Substitutions in a minibinder against a putative tail fiber protein domain

The starting design was a 70-residue, three-helix minibinder that lay with helices 1 and 2 against its target, the putative tail fiber protein gp53-like C-terminal domain-containing protein from Enterobacterales. All structures and binding outcomes were computed predictions of the interface, untested by experiment.

Target sequence: MKNLGLKEGAKLAAAEGLLNSDGYITIPMIVNGVPKKWIFQWMTGPICNKEDVTYPVLQFPLAFPNMCLIALTATKGDDTKFSDQVFQVSSWTNSEVKVFPQWFGTGSQGLCYPLIIAIGY

Starting design: MTDLELYFEAKRVQRRVNQGVVKGDPKASAATELVIKMQEIIQRGARAGTFSAEDKREAIAYIKEILSQL

Structure prediction before any mutation:
Amino acid sequence: MKNLGLKEGAKLAAAEGLLNSDGYITIPMIVNGVPKKWIFQWMTGPICNKEDVTYPVLQFPLAFPNMCLIALTATKGDDTKFSDQVFQVSSWTNSEVKVFPQWFGTGSQGLCYPLIIAIGY
Amino acid sequence: MTDLELYFEAKRVQRRVNQGVVKGDPKASAATELVIKMQEIIQRGARAGTFSAEDKREAIAYIKEILSQL
Repeated sequence: MKNLGLKEGAKLAAAEGLLNSDGYITIPMIVNGVPKKWIFQWMTGPICNKEDVTYPVLQFPLAFPNMCLIALTATKGDDTKFSDQVFQVSSWTNSEVKVFPQWFGTGSQGLCYPLIIAIGY
Repeated sequence: MTDLELYFEAKRVQRRVNQGVVKGDPKASAATELVIKMQEIIQRGARAGTFSAEDKREAIAYIKEILSQL
């Protein structure tokens, strides 16, 4: 006995993920009748404590098979010093994000690194 | 290997395991606990801006073990 008229969602795989400091969650769903997986990811980048360095391109924990819809960044500042550094998202691909460290002050800076969240499929 | 080179090598290995997991590769799934332990060391160094010699040695050992299982 096959096909009791169940919706496509009843056949989706379970959500998967890596729940750690860098990680991801996949959430299966149906979009316009087609099975898709939402991917919600998070990561951090290395400390940037120099004014004139090009910040390296950051790779997502999991490459989006179809599209990175949005990537967001925030600055994790130093616990013990003021910091005038802010990271800005400049661009992304399905597998990478570029952020730009922006300095607003002068003098000694605390250790800062970017926090990244990316959502896509 | 510099601290930054180690950091990005660990991230590359992490991604390789993650992509195997979502494709259903049982070798990648079996390596996930090692990836978690590697991440703990890597994030400790990333927060401090440097790796101790012991943490560097341990992270490299985890990287090698993970790659050997794939």

Helix 1 ran from target Pro46 and Pro56 toward target Leu62 and Tyr24, while helix 2 followed the target's Leu18 to Asp22 loop and reached its Tyr113. Each step was made on, and compared with, the working design, meaning the best so far. Substitutions were carried forward only where stated.

Step 1, Q43D, changed a helix 2 glutamine that rested on target Ser21 and hydrogen-bonded to target Thr44. Predicted binding was essentially unchanged. The shorter aspartate bonded to Ser21 instead, apparently an even trade of polar contacts.

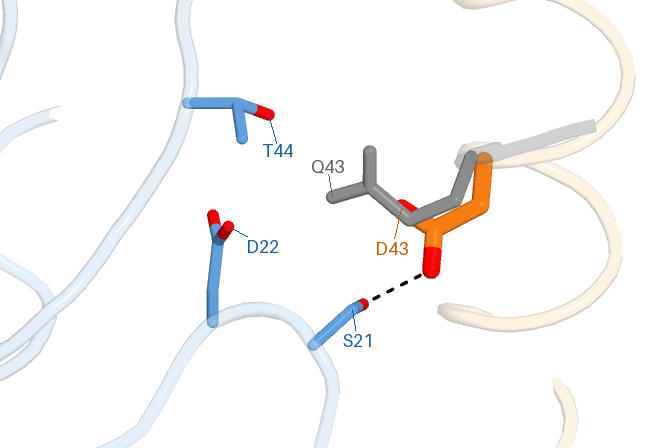
Q43D near target Ser21, Asp22 and Thr44, with the old side chain gray, the new one orange and target residues blue. In every panel, a dashed line is a polar contact in that particular model; the description keeps to bonds found in a majority of the models.

Step 2, Q14I, replaced a helix 1 glutamine that hydrogen-bonded to target Asp22. Predicted binding improved, and Q14I was kept. Isoleucine made no lasting target contact, but the backbone of binder Ala46 now paired with that of target Ile47, so the benefit may have come indirectly, through how the binder sat.

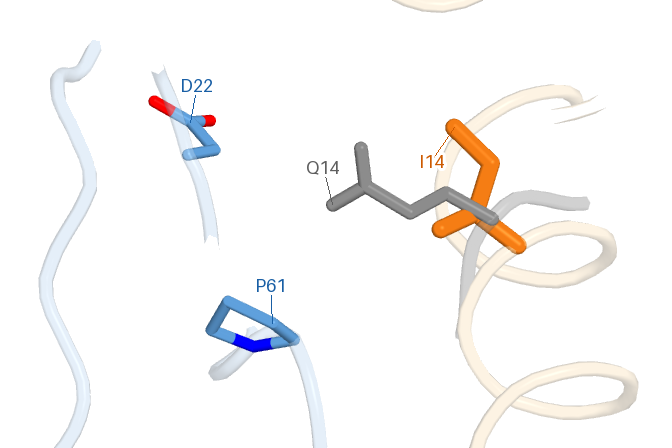
Q14I with target Asp22 and Pro61.

In step 3, A46K altered that helix 2 alanine, which also lay against target Pro46. Predicted binding was reduced. Lysine nevertheless formed a salt bridge with target Asp22 and hydrogen bonds with target Thr44. Binder Lys11 already paired with Asp22, so crowding of positive charge may have outweighed these additions.

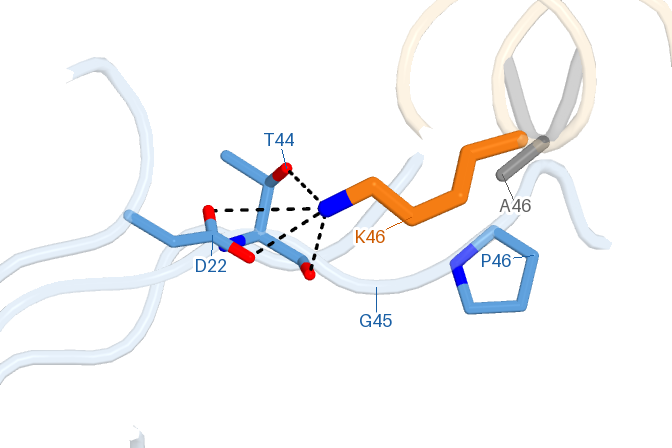
A46K with target Asp22, Thr44, Gly45 and Pro46.

Step 4 combined Q43D, A46K and Q69L. Binder Gln43 by now bonded to target Asp22 and Thr44, binder Ala46 met target Pro46 and Ile47, and Gln69 on helix 3 had no steady target partner. Predicted binding stayed level. The aspartate bonded to target Ser21, the lysine reached target Thr44, Gly45 and Tyr113 without a salt bridge, and the leucine remained unengaged. The added negative charge perhaps offset the lysine's cost.

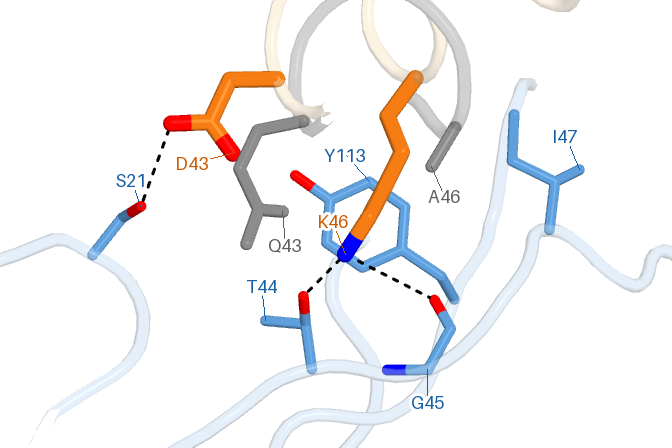
A46K and Q43D, with the old binder laid onto the new pose, near target Ser21, Thr44, Gly45, Ile47 and Tyr113.

Step 5 combined K11A, Q43D and A46K. Lys11 on helix 1 had formed a salt bridge with target Asp22, and the other two positions began as in step 4. The set improved predicted binding, and all three entered the working design. Binder Lys46 took over the salt bridge and lay along target Thr44 to Ile47, binder Ala11 touched target Gln59, and binder Asp43 bonded to target Ser21 despite the like charge of Asp22 nearby. Removing Lys11 plausibly freed Asp22 for a better-placed lysine, although no single substitution could be credited.

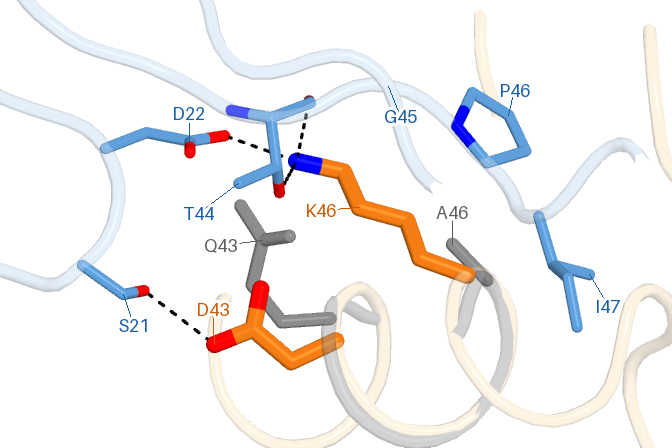
A46K and Q43D with target Ser21, Asp22 and Thr44 to Ile47.

Step 6, I36V, shortened a helix 2 side chain resting on target Leu18 and Asn20. There was no appreciable change in predicted binding. Valine reached only Asn20, suggesting that the Leu18 contact contributed little.

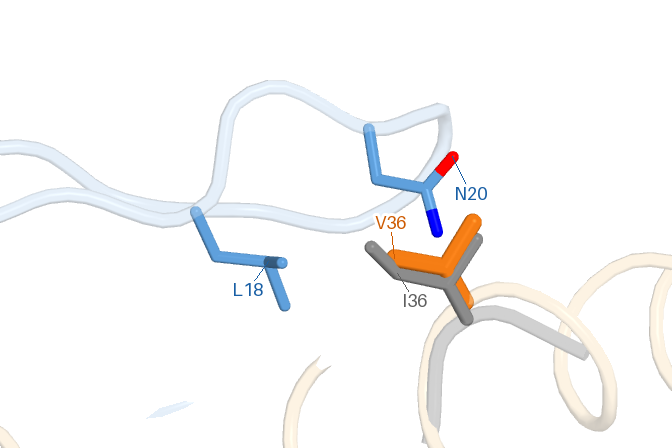
I36V with target Leu18 and Asn20.

In step 7, Y7I replaced a helix 1 ring lying against target Pro46 and Leu58. Predicted binding remained about the same. Isoleucine merely grazed Pro46, so the aromatic packing appeared dispensable.

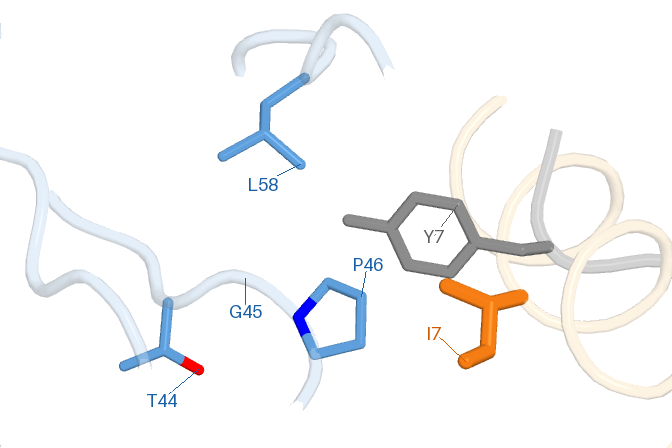
Y7I with target Thr44, Gly45, Pro46 and Leu58.

Step 8, K46N, exchanged the lysine that paired with target Asp22 and ran along target Thr44 to Ile47. Predicted binding was greatly reduced. Asparagine contacted target Gly45 and Tyr113, but the salt bridge and the backbone pairing with Ile47 were gone. A short, neutral side chain probably could not tie the acidic loop to this neighboring stretch.

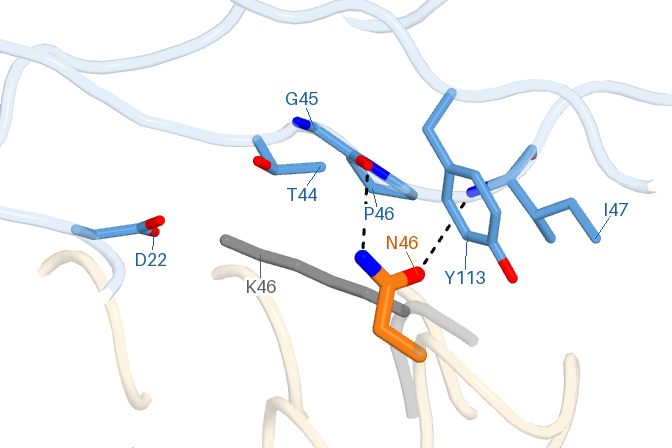
K46N with target Asp22, Thr44 to Ile47, and Tyr113.

Step 9, R47K, changed a helix 2 arginine that leaned on target Tyr113. This left predicted binding effectively unchanged. Lysine leaned on the same ring, as might be expected of another long, positively charged side chain.

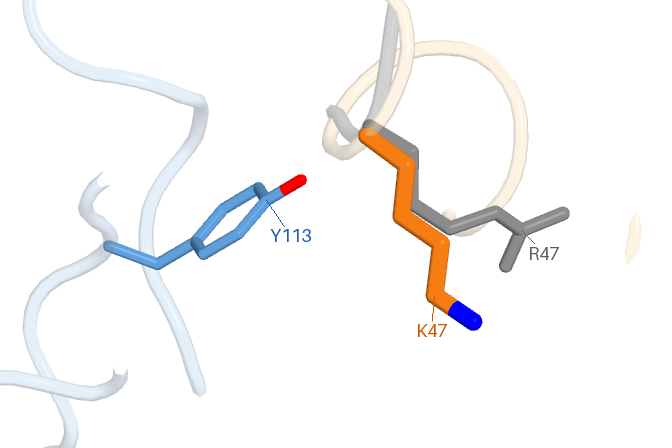
R47K with target Tyr113.

In step 10, Q39H replaced a helix 2 glutamine that sat against target Asp22 and hydrogen-bonded to it. A large reduction in predicted binding followed. Histidine kept that bond and added contacts with target Asn20 and Ser21, while binder Ile36 lost Asn20 and binder Lys46 no longer packed against target Thr44. The rigid ring may have displaced its neighbors, though the contacts hardly explained so large an effect.

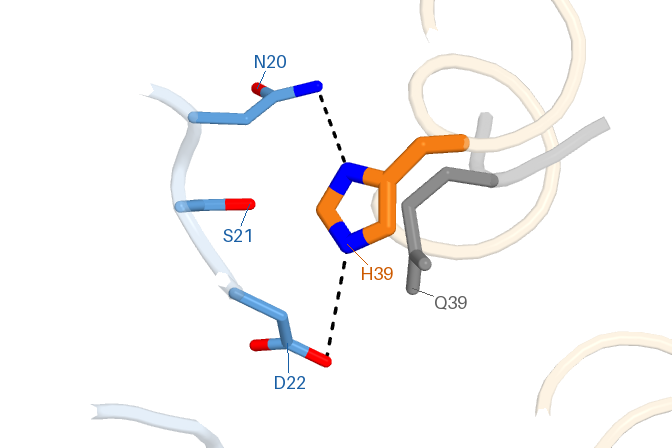
Q39H with target Asn20, Ser21 and Asp22.

Step 11, R15Y, altered a helix 1 arginine that hydrogen-bonded to target Gln59 and to the backbone of target Phe60 and Ser95. Predicted binding was sharply reduced. Tyrosine lay against target Gln59, Leu62 and Ala63 without making those bonds. Arginine can donate to several backbone carbonyls at once, a role that ring packing apparently could not replace.

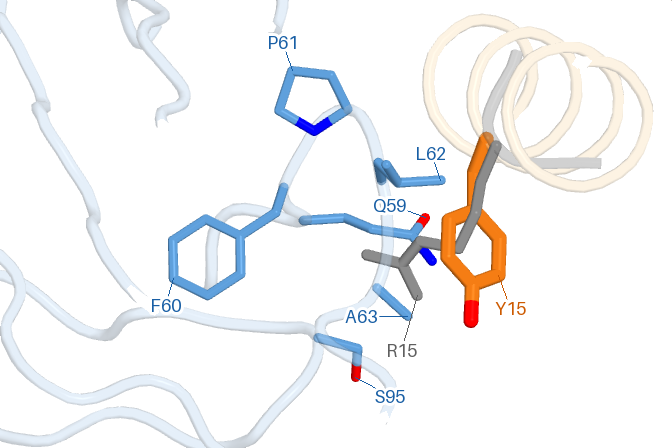
R15Y with target Gln59 to Ala63 and Ser95.

Step 12 applied I14Q, D43Q and K46A, leaving K11A as the only difference from the start. The isoleucine had brushed target Pro61, the aspartate had bonded to target Ser21, and the lysine had linked target Asp22 and Thr44. Together they reduced predicted binding. Binder Gln14 made only glancing contacts, binder Gln43 bonded to Asp22 and Thr44, and binder Ala46 kept its backbone pairing with target Ile47. K11A alone thus fell short of the working design, possibly because Asp22 had no salt bridge.

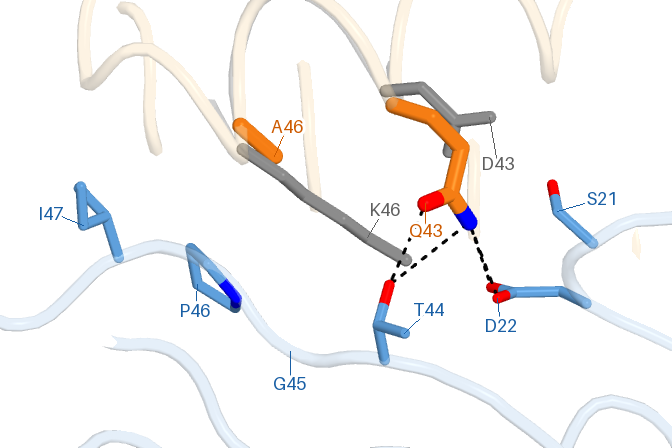
K46A and D43Q with target Ser21, Asp22 and Thr44 to Ile47.

Step 13, L4F, enlarged a residue near the start of helix 1 that touched target Pro56. Predicted binding held steady. Phenylalanine covered the same proline while binder Phe8 shifted from it to target Gln59, which suggested that packing was redistributed with little net gain.

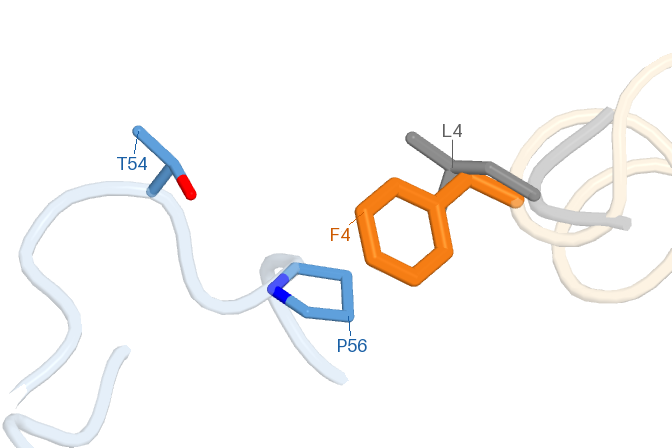
L4F with target Thr54 and Pro56.

In step 14, N18V replaced a helix 1 asparagine that rested on target Tyr24 and bonded to the backbone of target Pro61. The substitution strongly reduced predicted binding. Valine fitted against target Tyr24, Pro61 and Leu62, but its side chain cannot donate a hydrogen bond and probably left the Pro61 carbonyl covered without a partner.

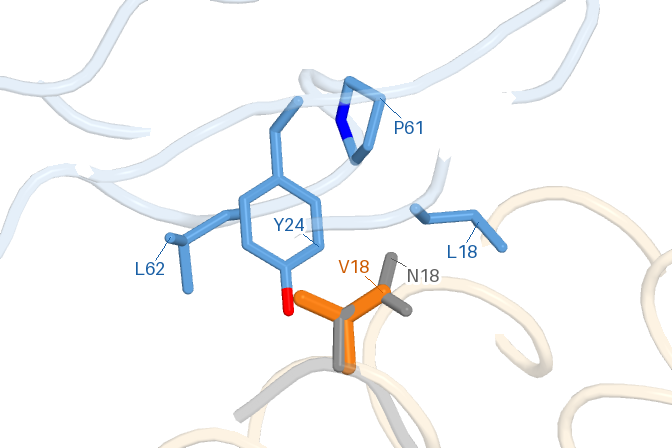
N18V with target Leu18, Tyr24, Pro61 and Leu62.

Step 15, K46L, again changed the lysine linking target Asp22 and Thr44. Predicted binding was reduced by a wide margin. Leucine touched target Pro46 and bonded through its backbone to target Tyr113. Like asparagine, it lost both the salt bridge and the pairing with target Ile47. Alanine had preserved that pairing, so altered backbone placement may have added to the cost of the missing charge.

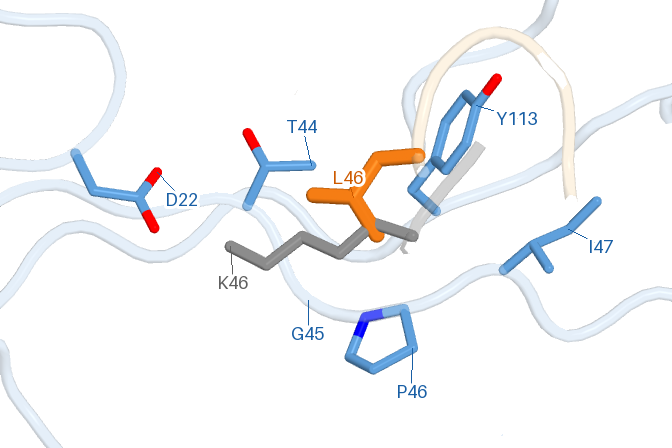
K46L with target Asp22, Thr44 to Ile47, and Tyr113.

Step 16, V22S, exchanged a helix 1 valine nestled against target Tyr24 and Leu62. The result was reduced predicted binding. Serine touched only Leu62, and was likely too small and polar to cover this hydrophobic patch.

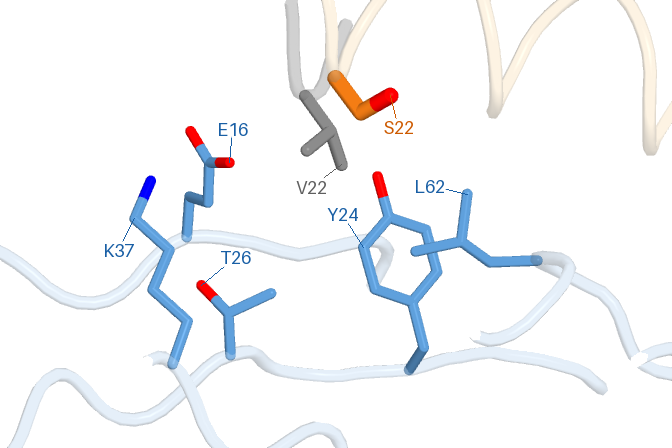
V22S with target Glu16, Tyr24, Thr26, Lys37 and Leu62.

In step 17, R15L replaced the arginine bonded to target Gln59, Phe60 and Ser95. Predicted binding was greatly reduced. Leucine settled against target Gln59, Leu62 and Ala63, as tyrosine had, supporting the inference that this site needed arginine's reach and hydrogen bond donors.

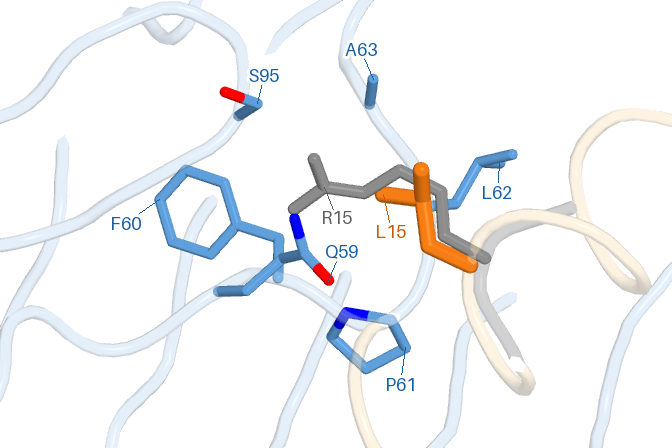
R15L with target Gln59 to Ala63 and Ser95.

Step 18, N18D, changed the asparagine that met target Tyr24 and the backbone of target Pro61. It severely reduced predicted binding. The complex could not be modelled reliably, so no new contacts could be assigned. Aspartate resembles asparagine in shape but, like valine, lacks a side-chain donor, and its charge would be expected to repel the Pro61 carbonyl.

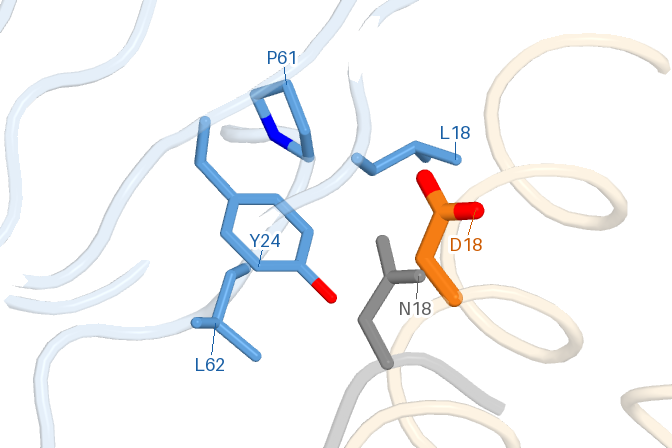
N18D with target Leu18, Tyr24, Pro61 and Leu62.

Step 19, E58K, reversed the charge of a helix 3 residue that had no persistent target contact. Predicted binding improved, and the substitution was retained. The lysine also stayed clear of the target. Elsewhere, binder Arg47 gained hydrogen bonds to target Thr44 and Tyr113, while binder Tyr7 lost its packing. An indirect electrostatic effect was possible, but the contacts did not establish a cause.

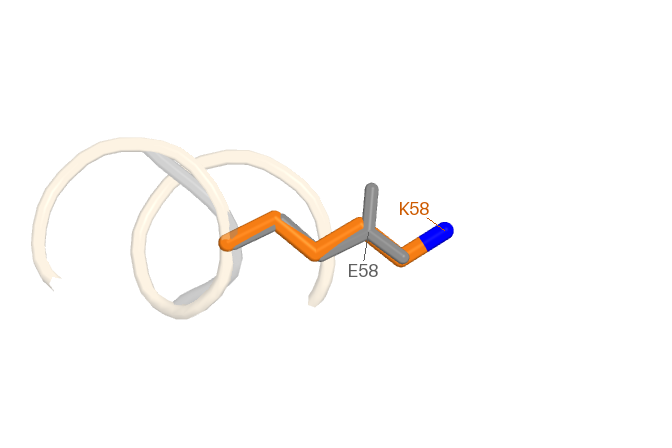
E58K, with no target residue close enough to be drawn.

The best design overall carried K11A, Q14I, Q43D, A46K and E58K. Its interface was modelled with confidence, and its predicted binding was greatly improved over the start.

Final design: MTDLELYFEAARVIRRVNQGVVKGDPKASAATELVIKMQEIIDRGKRAGTFSAEDKRKAIAYIKEILSQL

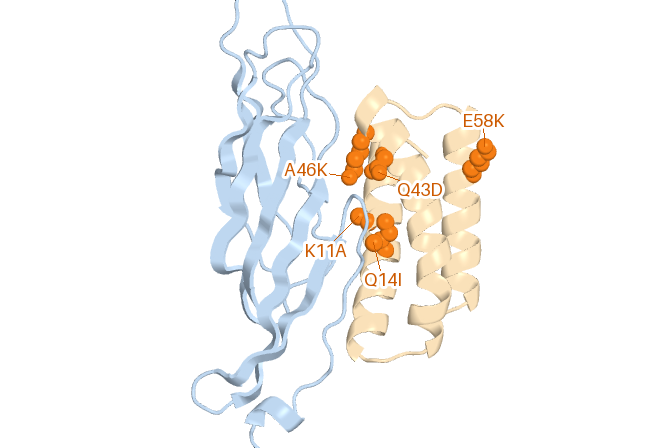
The final complex, with the target pale blue, the binder pale orange and side chains that differ from the start as orange spheres.

Against this target, the predictions favored well-placed hydrogen bond donors on helix 1: arginine at binder position 15 for the backbone of target Phe60 and Ser95, and asparagine at 18 for that of target Pro61. Beside them, they favored a hydrophobic side chain such as valine at 22, covering target Tyr24 and Leu62. On helix 2 they favored glutamine at 39 and lysine at 46, both engaging target Asp22, with the lysine's backbone paired to target Ile47. That lysine was favored in the company of binder Ala11 and Asp43.

Binder positions 4, 7, 36 and 47 tolerated the replacements tried, and binder Ile14 and Lys58 were favored without steady target contacts. The predictions argued against trading the donors at 15 or 18 for packing, and against an acid at 18, serine at 22, histidine at 39, asparagine or leucine at 46, or a second lysine competing for target Asp22.